Substitutions in a minibinder against a HEPN domain protein

The target is a HEPN domain-containing protein from Hyphomicrobiales.

Target sequence: MARTGSTKKKDATYISGRLTVARAYLKEARNSNDWADPGDIGNPSISAVKNCAIAYADALTAKYRGEINQGDHSAVVKLLRAALGKELPNRQEANLKALLDQKDEVQYGSRSKTRDDAERALERLEELVTWAEAQLLK

Starting binder sequence: SVLTADELRARVSGLAHGLAESDFSLDEILAFVEAKLEKAVAEGNSSEEAAEIYEFGKDFAEEELAQ

Computed backbone of the complex, before any changes:
């Protein structure tokens, strides 16, 4: 078992840092979406959305398990589920999966995401963030 | 509408970051940055300011792609 006190202080510093990063990405996601004209690509907003979601998930994982994600994005959802167990709502797990599974569409052969894709991603992110902020206060 | 220099810089860095993560090349990223800055100037931002921010965006994109 980890040592009491000093381990929790280190974890709190990590959690606070990830939250600062997550909130900065949330602002960036909103700003990029607002700056996009009709017909603009959605990639900048979606990138900020994904990074925001990862940072919130990392903060929650650290809070509930005391573990630091080594930057493996494919493990983010798995680690979060392991850390939270039943406290992770199935809907929020699905939102996180959907945000992180935005890989290139093979049937379309395009790197580009639409502004509409970015708007939907931001809507999912806003729901995830509302839940994550409440969970982090517990 | 007209953005402050700080806001425009933040928008350009966000654009460059997102495109770098989506496997766009430096040349492609800079083409998008230039197009958005040209529109910002057409909407009232200073062309001198936009030129400075373009160079900022280029440096930022190069650092992002080097990672």
């Amino acid at each position: 078992m980890a040592r009491t006190g000093s381990t929790k202080k280190k974890d709190a510093t990590y959690i606070s840092g990830r939250l600062t990063v997550a909130r900065a990405y949330l602002k960036e996601a909103r700003n990029s979406n607002d700056w996009a004209d009709p017909g603009d690509i959605g990639n900048p907003s979606i990138s900020a959305v994904k990074n925001c979601a990862i940072a919130y998930a990392d903060a929650l994982t650290a809070k509930y398990r005391g573990e630091i994600n080594q930057g493996d994005h494919s493990a983010v959802v798995k680690l979060l589920r392991a850390a939270l167990g039943k406290e992770l709502p199935n809907r929020q797990e699905a939102n996180l999966k959907a945000l992180l599974d935005q890989k290139d569409e093979v049937q379309y052969g395009s790197r580009s995401k639409t502004r509409d894709d970015a708007e939907r991603a931001l809507e999912r992110l806003e729901e995830l963030v509302t839940w994550a902020e409440a969970q982090l206060l517990k | 509408s007209v953005l402050t220099a700080d806001e425009l810089r933040a928008r350009v860095s966000g654009l460059a970051h997102g495109l770098a993560e989506s496997d766009f090349s430096l040349d492609e990223i800079l083409a998008f940055v230039e197009a958005k800055l040209e529109k910002a100037v057409a909407e009232g931002n200073s062309s001198e300011e936009a030129a400075e921010i373009y160079e900022f965006g280029k440096d930022f994109a190069e650092e992002e792609l080097a990672q």

Every structure and outcome here comes from computational prediction, and none has been measured.

Step 1. Problem: The starting binder is our template, the design to beat. How does its L3F variant compare in binding the target? Solution: It is predicted to bind more tightly. The binder's loop residue L3 only grazes target W35, whereas F3 rests against it, plausibly because an aromatic ring covers more of the broad indole. Binder L15 also settles against W35, and binder S22 against target N43. The variant becomes the template.

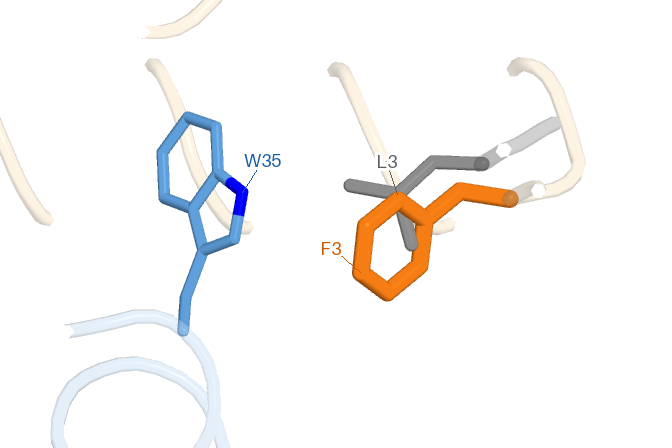
L3F beside target W35, with the old side chain in gray, the new one in orange and the target in blue. Throughout, dashed lines are the polar contacts of just the one model drawn; the text goes by what most predictions agree on, which may be fewer bonds.

Step 2. Problem: If H17Q/E28K is made in the binder, would you call the result stronger or weaker? Solution: Weaker, by prediction. Position 17 makes only glancing contact before and after. Reversing the charge of binder E28 trades its salt bridge with target R111 for packing and a backbone hydrogen bond at target Y108, and binder D23 loses its backbone hydrogen bond to R111. The lost charge pair is a likely cause, but neither substitution is tested alone. The template stays.

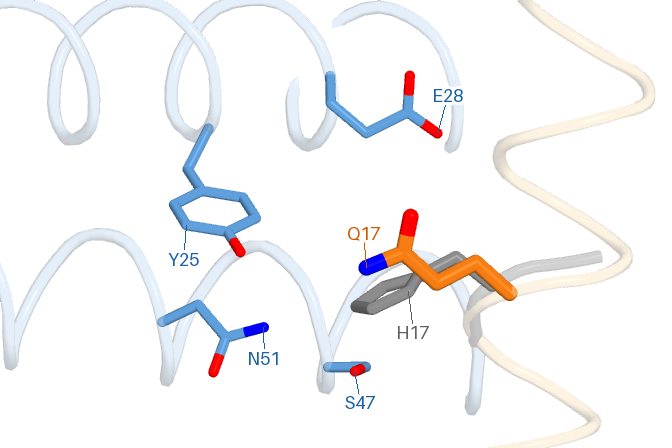
H17Q with target Y25, E28, S47 and N51.

Step 3. Problem: Does L19S compromise recognition of the target? Solution: Yes, predicted recognition suffers severely. L19, in the binder's first helix, lies against target I41. The variant cannot be placed reliably on the target, so its contacts are unknown, though a small polar serine presumably supplies little of leucine's hydrophobic support. L19 is kept.

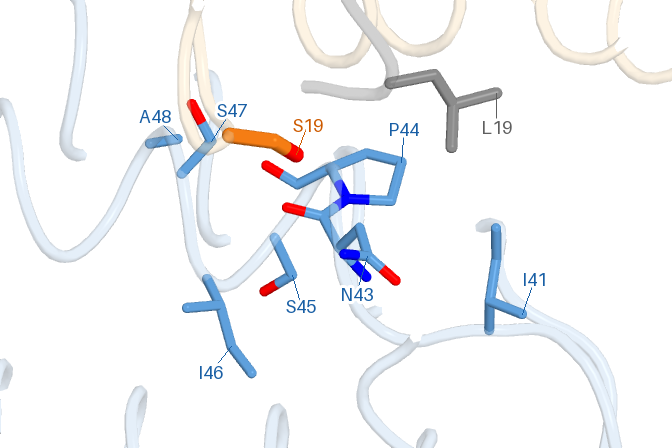
L19S overlaid on the earlier design's pose, near target I41, N43 and P44.

Step 4. Problem: How does the F3A variant bind compared with the template? Solution: It is expected to bind far more weakly. Alanine cannot hold the contact with target W35. Binder E7 now meets W35, but binder L15 leaves it, and binder R11 and S22 lose their packing against target N31 and N43. Together with step 1, this suggests that position 3 benefits from a large hydrophobic surface. F3 stays.

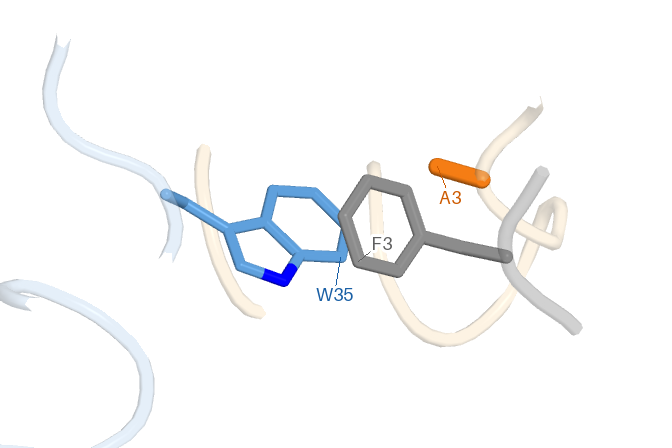
F3A beside target W35.

Step 5. Problem: Would you call the F32V variant a stronger or weaker binder? Solution: Neither; its computed binding is comparable to before. F32, in the binder's second helix, touches target I41, and the shorter valine does not. Binder L15 also slips from target W35. These losses appear tolerable, so a visible contact need not be an essential one. The template retains F32.

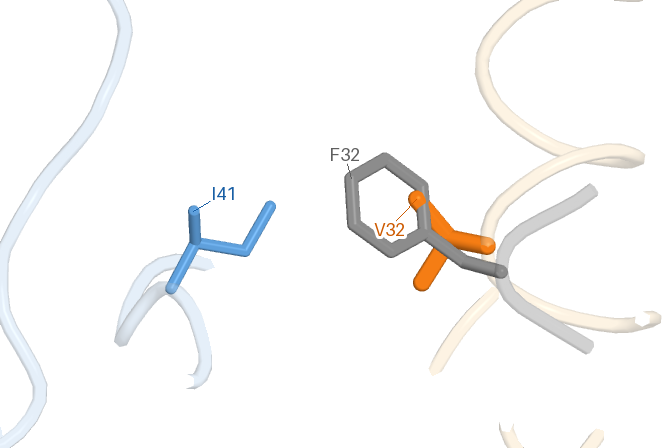
F32V beside target I41.

Step 6. Problem: Does E21K/F24W compromise recognition? Solution: Yes, modelled recognition is compromised. Binder E21 hydrogen-bonds to target S47, which K21 merely brushes. In the binder's loop, F24 lies against target I41 and R111, while W24 keeps only I41. The larger ring may fit poorly beside the arginine, although this pair cannot separate the two effects. Neither substitution is kept.

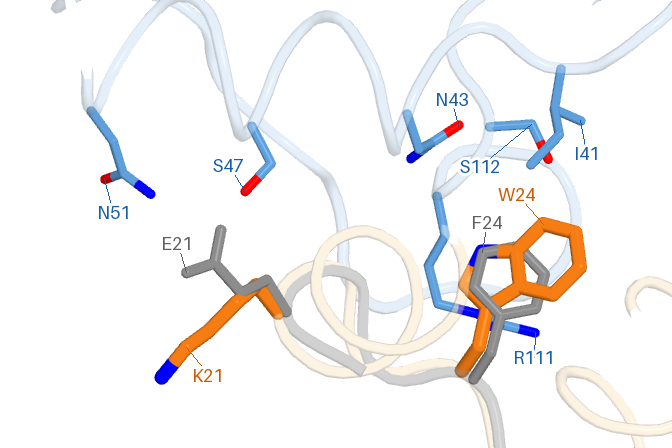
E21K/F24W with target I41, S47, N51 and R111.

Step 7. Problem: Describe how the S22Y variant binds relative to the template. Solution: It binds more weakly in the prediction. Binder S22 nestles against target N43 and hydrogen-bonds to it. Tyrosine still touches N43 and reaches target K113, but the hydrogen bond disappears, as does binder L8's contact with target W35. A hydroxyl held close to the helix seems to suit this spot better. S22 remains.

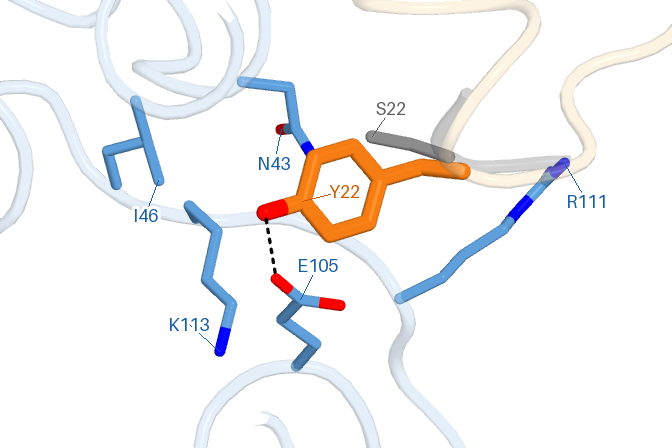
S22Y with target N43, R111 and K113.

Step 8. Problem: With S13R/S47P, is the binder stronger or weaker? Solution: Stronger, as modelled. Neither binder serine has a lasting contact with the target. R13 just reaches target E28, P47 in the third helix still makes no stable contact, and binder H17 now leans on target Y25. Charge attraction or a stiffer backbone might help, but the contacts do not settle the cause. Both substitutions enter the template.

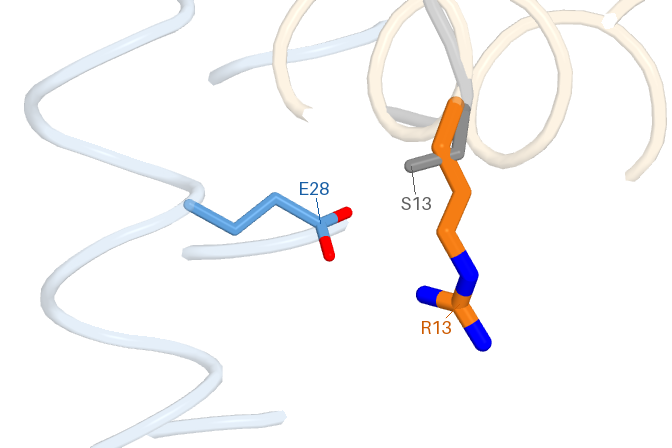
S13R near target E28.

Step 9. Problem: Does F24V compromise recognition? Solution: Yes, and the predicted loss is large. Valine gives up the ring's contact with target R111. The salt bridge from binder E28 to R111 goes too, along with the hydrogen bond from binder S22 to target N43. Aromatic faces pair well with arginine, so F24 may steady R111 and the polar contacts around it. F24 is retained.

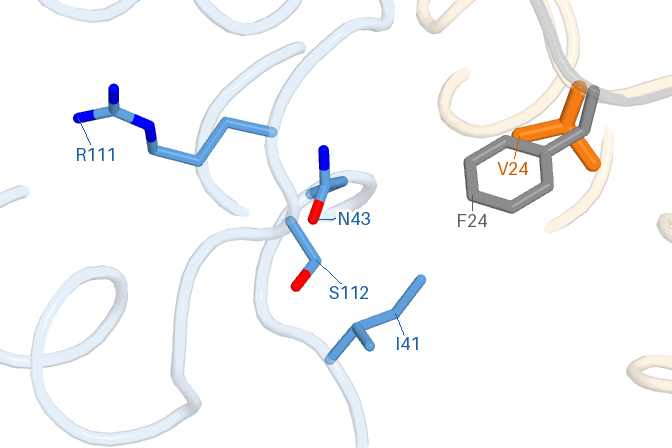
F24V with target I41, N43, R111 and S112.

Step 10. Problem: How does the R11Y variant bind compared with the template? Solution: Its predicted binding is far weaker. R11, in the binder's first helix, lies along target N31 and W35 and hydrogen-bonds to N31. Tyrosine touches target S32 and W35 but abandons N31, and binder L15, H17 and S22 all lose packing. Arginine's flexible stem and hydrogen-bonding tip apparently do a job that a rigid ring cannot. R11 stays.

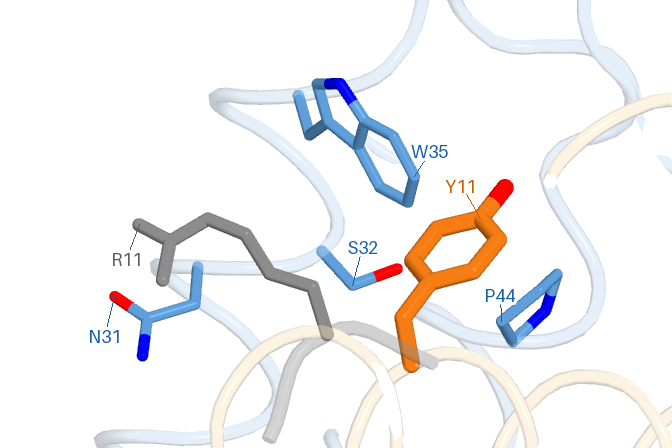
R11Y with target N31, S32, W35 and P44.

Step 11. Problem: If H17R is made, would you expect a stronger or weaker binder? Solution: Stronger, by computation. R17 preserves the histidine's contact with target Y25 and adds a salt bridge to target E28. Its longer reach and dependable positive charge probably account for the gain, which comes even though binder L15 loses contact with target P44. R17 joins the template.

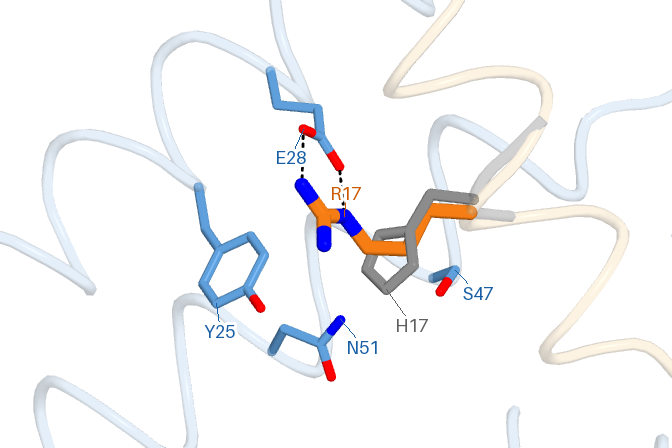
H17R with target Y25, E28, S47 and N51.

Step 12. Problem: Does R11Y/S25T compromise recognition? Solution: Yes, recognition is predicted to decline. Y11 meets target S32, W35 and P44 but again forfeits N31, and T25 loses the serine's faint touch on target R111. Binder E7 and A10 replace L8 and L15 against W35, L15 shifts to target I41, and binder R17 comes off target Y25. The drop is smaller than in step 10, but the template differs too, so S25T cannot be credited. Both substitutions are dropped.

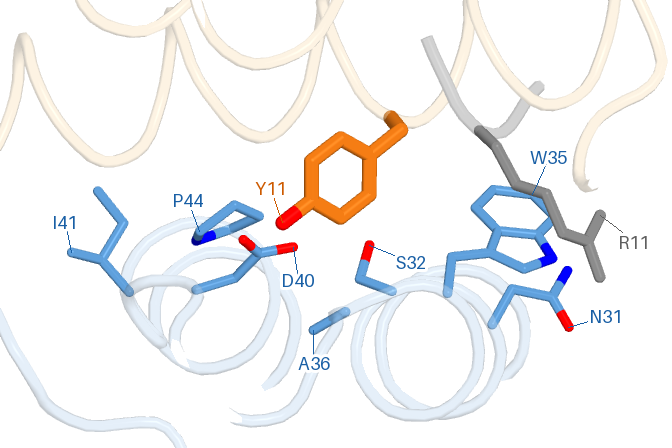
R11Y among target N31, S32, W35, I41 and P44.

Step 13. Problem: Describe how the L15W/G18S variant binds relative to the template. Solution: It is computed to bind far more weakly. W15 keeps the leucine's contact with target W35 and adds target P44. S18 hydrogen-bonds to the backbone of target N43, where glycine only skims the surface. Binder L19 and F24 gain contacts too, yet binder R11 loses target N31 and binder L8 loses W35. Extra bulk at either position may displace the helix. The template is unchanged.

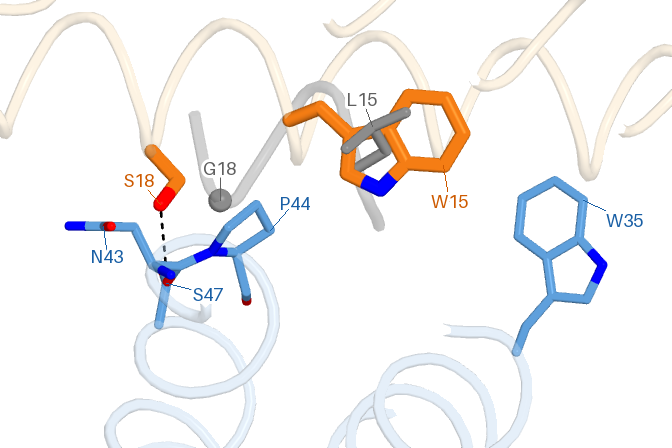
L15W/G18S with target W35, N43, P44 and S47.

Step 14. Problem: Would F24Y/K36T give a stronger or weaker binder? Solution: Much weaker, in the model. Y24 stays against target R111 and adds a hydrogen bond to the backbone of target S112. Binder K36 rests on target W35, hydrogen-bonds to its backbone and forms salt bridges with target D37 and D40; the short, neutral threonine does none of this. Binder L8 and L15 also leave W35, and binder R11 loses its hydrogen bond to target N31. K36T is the likelier cause, though it is never tested alone. Neither is carried forward.

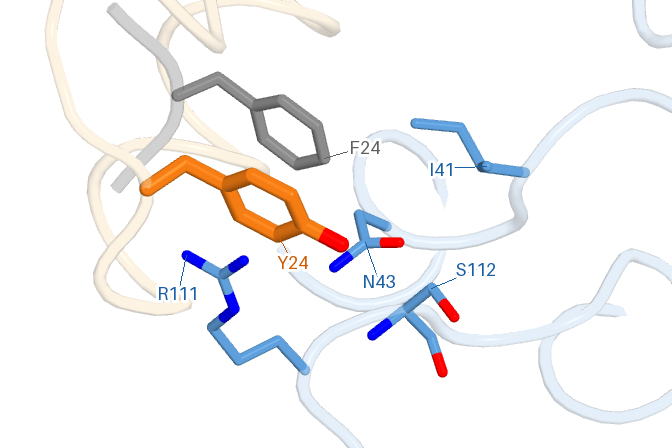
F24Y with target I41, N43, R111 and S112.

Step 15. Problem: Does E21A compromise recognition? Solution: No, predicted recognition is essentially unaffected. Alanine removes the hydrogen bonds to target S47 and N51, and binder S22 loses its packing against target N43. Such bonds may barely repay the cost of stripping water from a glutamate. This hints that the decline in step 6 arises from introducing lysine or tryptophan rather than from losing E21. The template keeps E21.

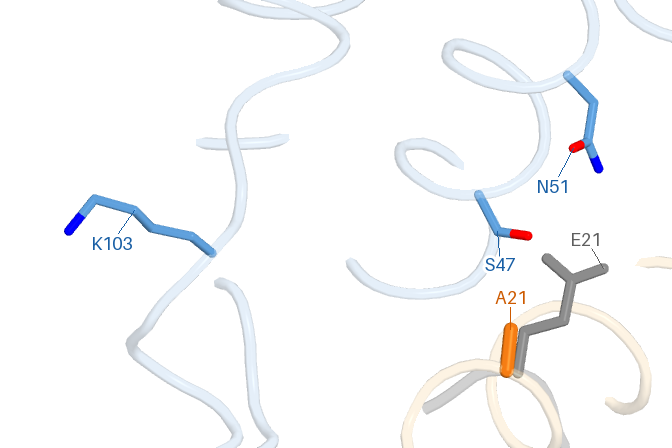
E21A with target S47, N51 and K103.

Step 16. Problem: How does the D23E variant bind compared with the template? Solution: It is expected to bind about as well. Either acid at this binder loop position only grazes target R111, so the longer side chain keeps the charge and appears to add nothing. D23 stays.

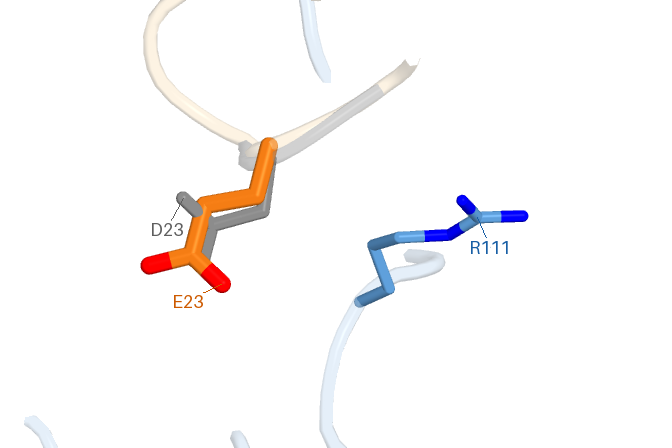
D23E beside target R111.

The best design is the template from step 11, carrying L3F/S13R/H17R/S47P. It is predicted to bind far better than the starting binder, with a confidently modelled interface.

Final binder sequence: SVFTADELRARVRGLARGLAESDFSLDEILAFVEAKLEKAVAEGNSPEEAAEIYEFGKDFAEEELAQ

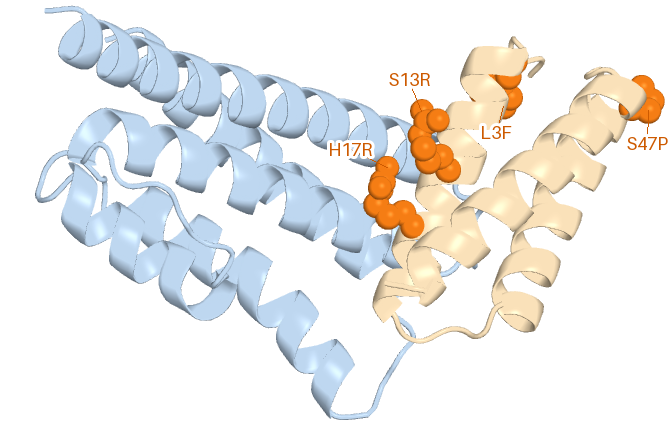
The whole final complex, with the target in pale blue, the binder in pale orange and the side chains that differ from the start as orange spheres.

What, then, does this target want? The predictions favor surrounding target W35 with binder F3, L8, R11, L15 and K36. Position 3 does best with an aromatic ring, position 11 with an arginine that also hydrogen-bonds to target N31, and position 36 probably with a lysine that reaches target D37 and D40. They also favor arginine at binder position 17 for target Y25 and E28, leucine at 19, and a small hydrogen-bonding serine at 22 for target N43. Target R111 appears best served by the ring of binder F24 and the negative charge of binder E28.

Binder substitutions E21A, D23E and F32V are each tolerated. The predictions argue against shrinking binder F3, L19 or F24 and against tyrosine at 11 or 22. Less certainly, because the evidence comes from paired substitutions, they discourage reversing the charge of binder E28, removing that of K36, or enlarging positions 15 and 18 together.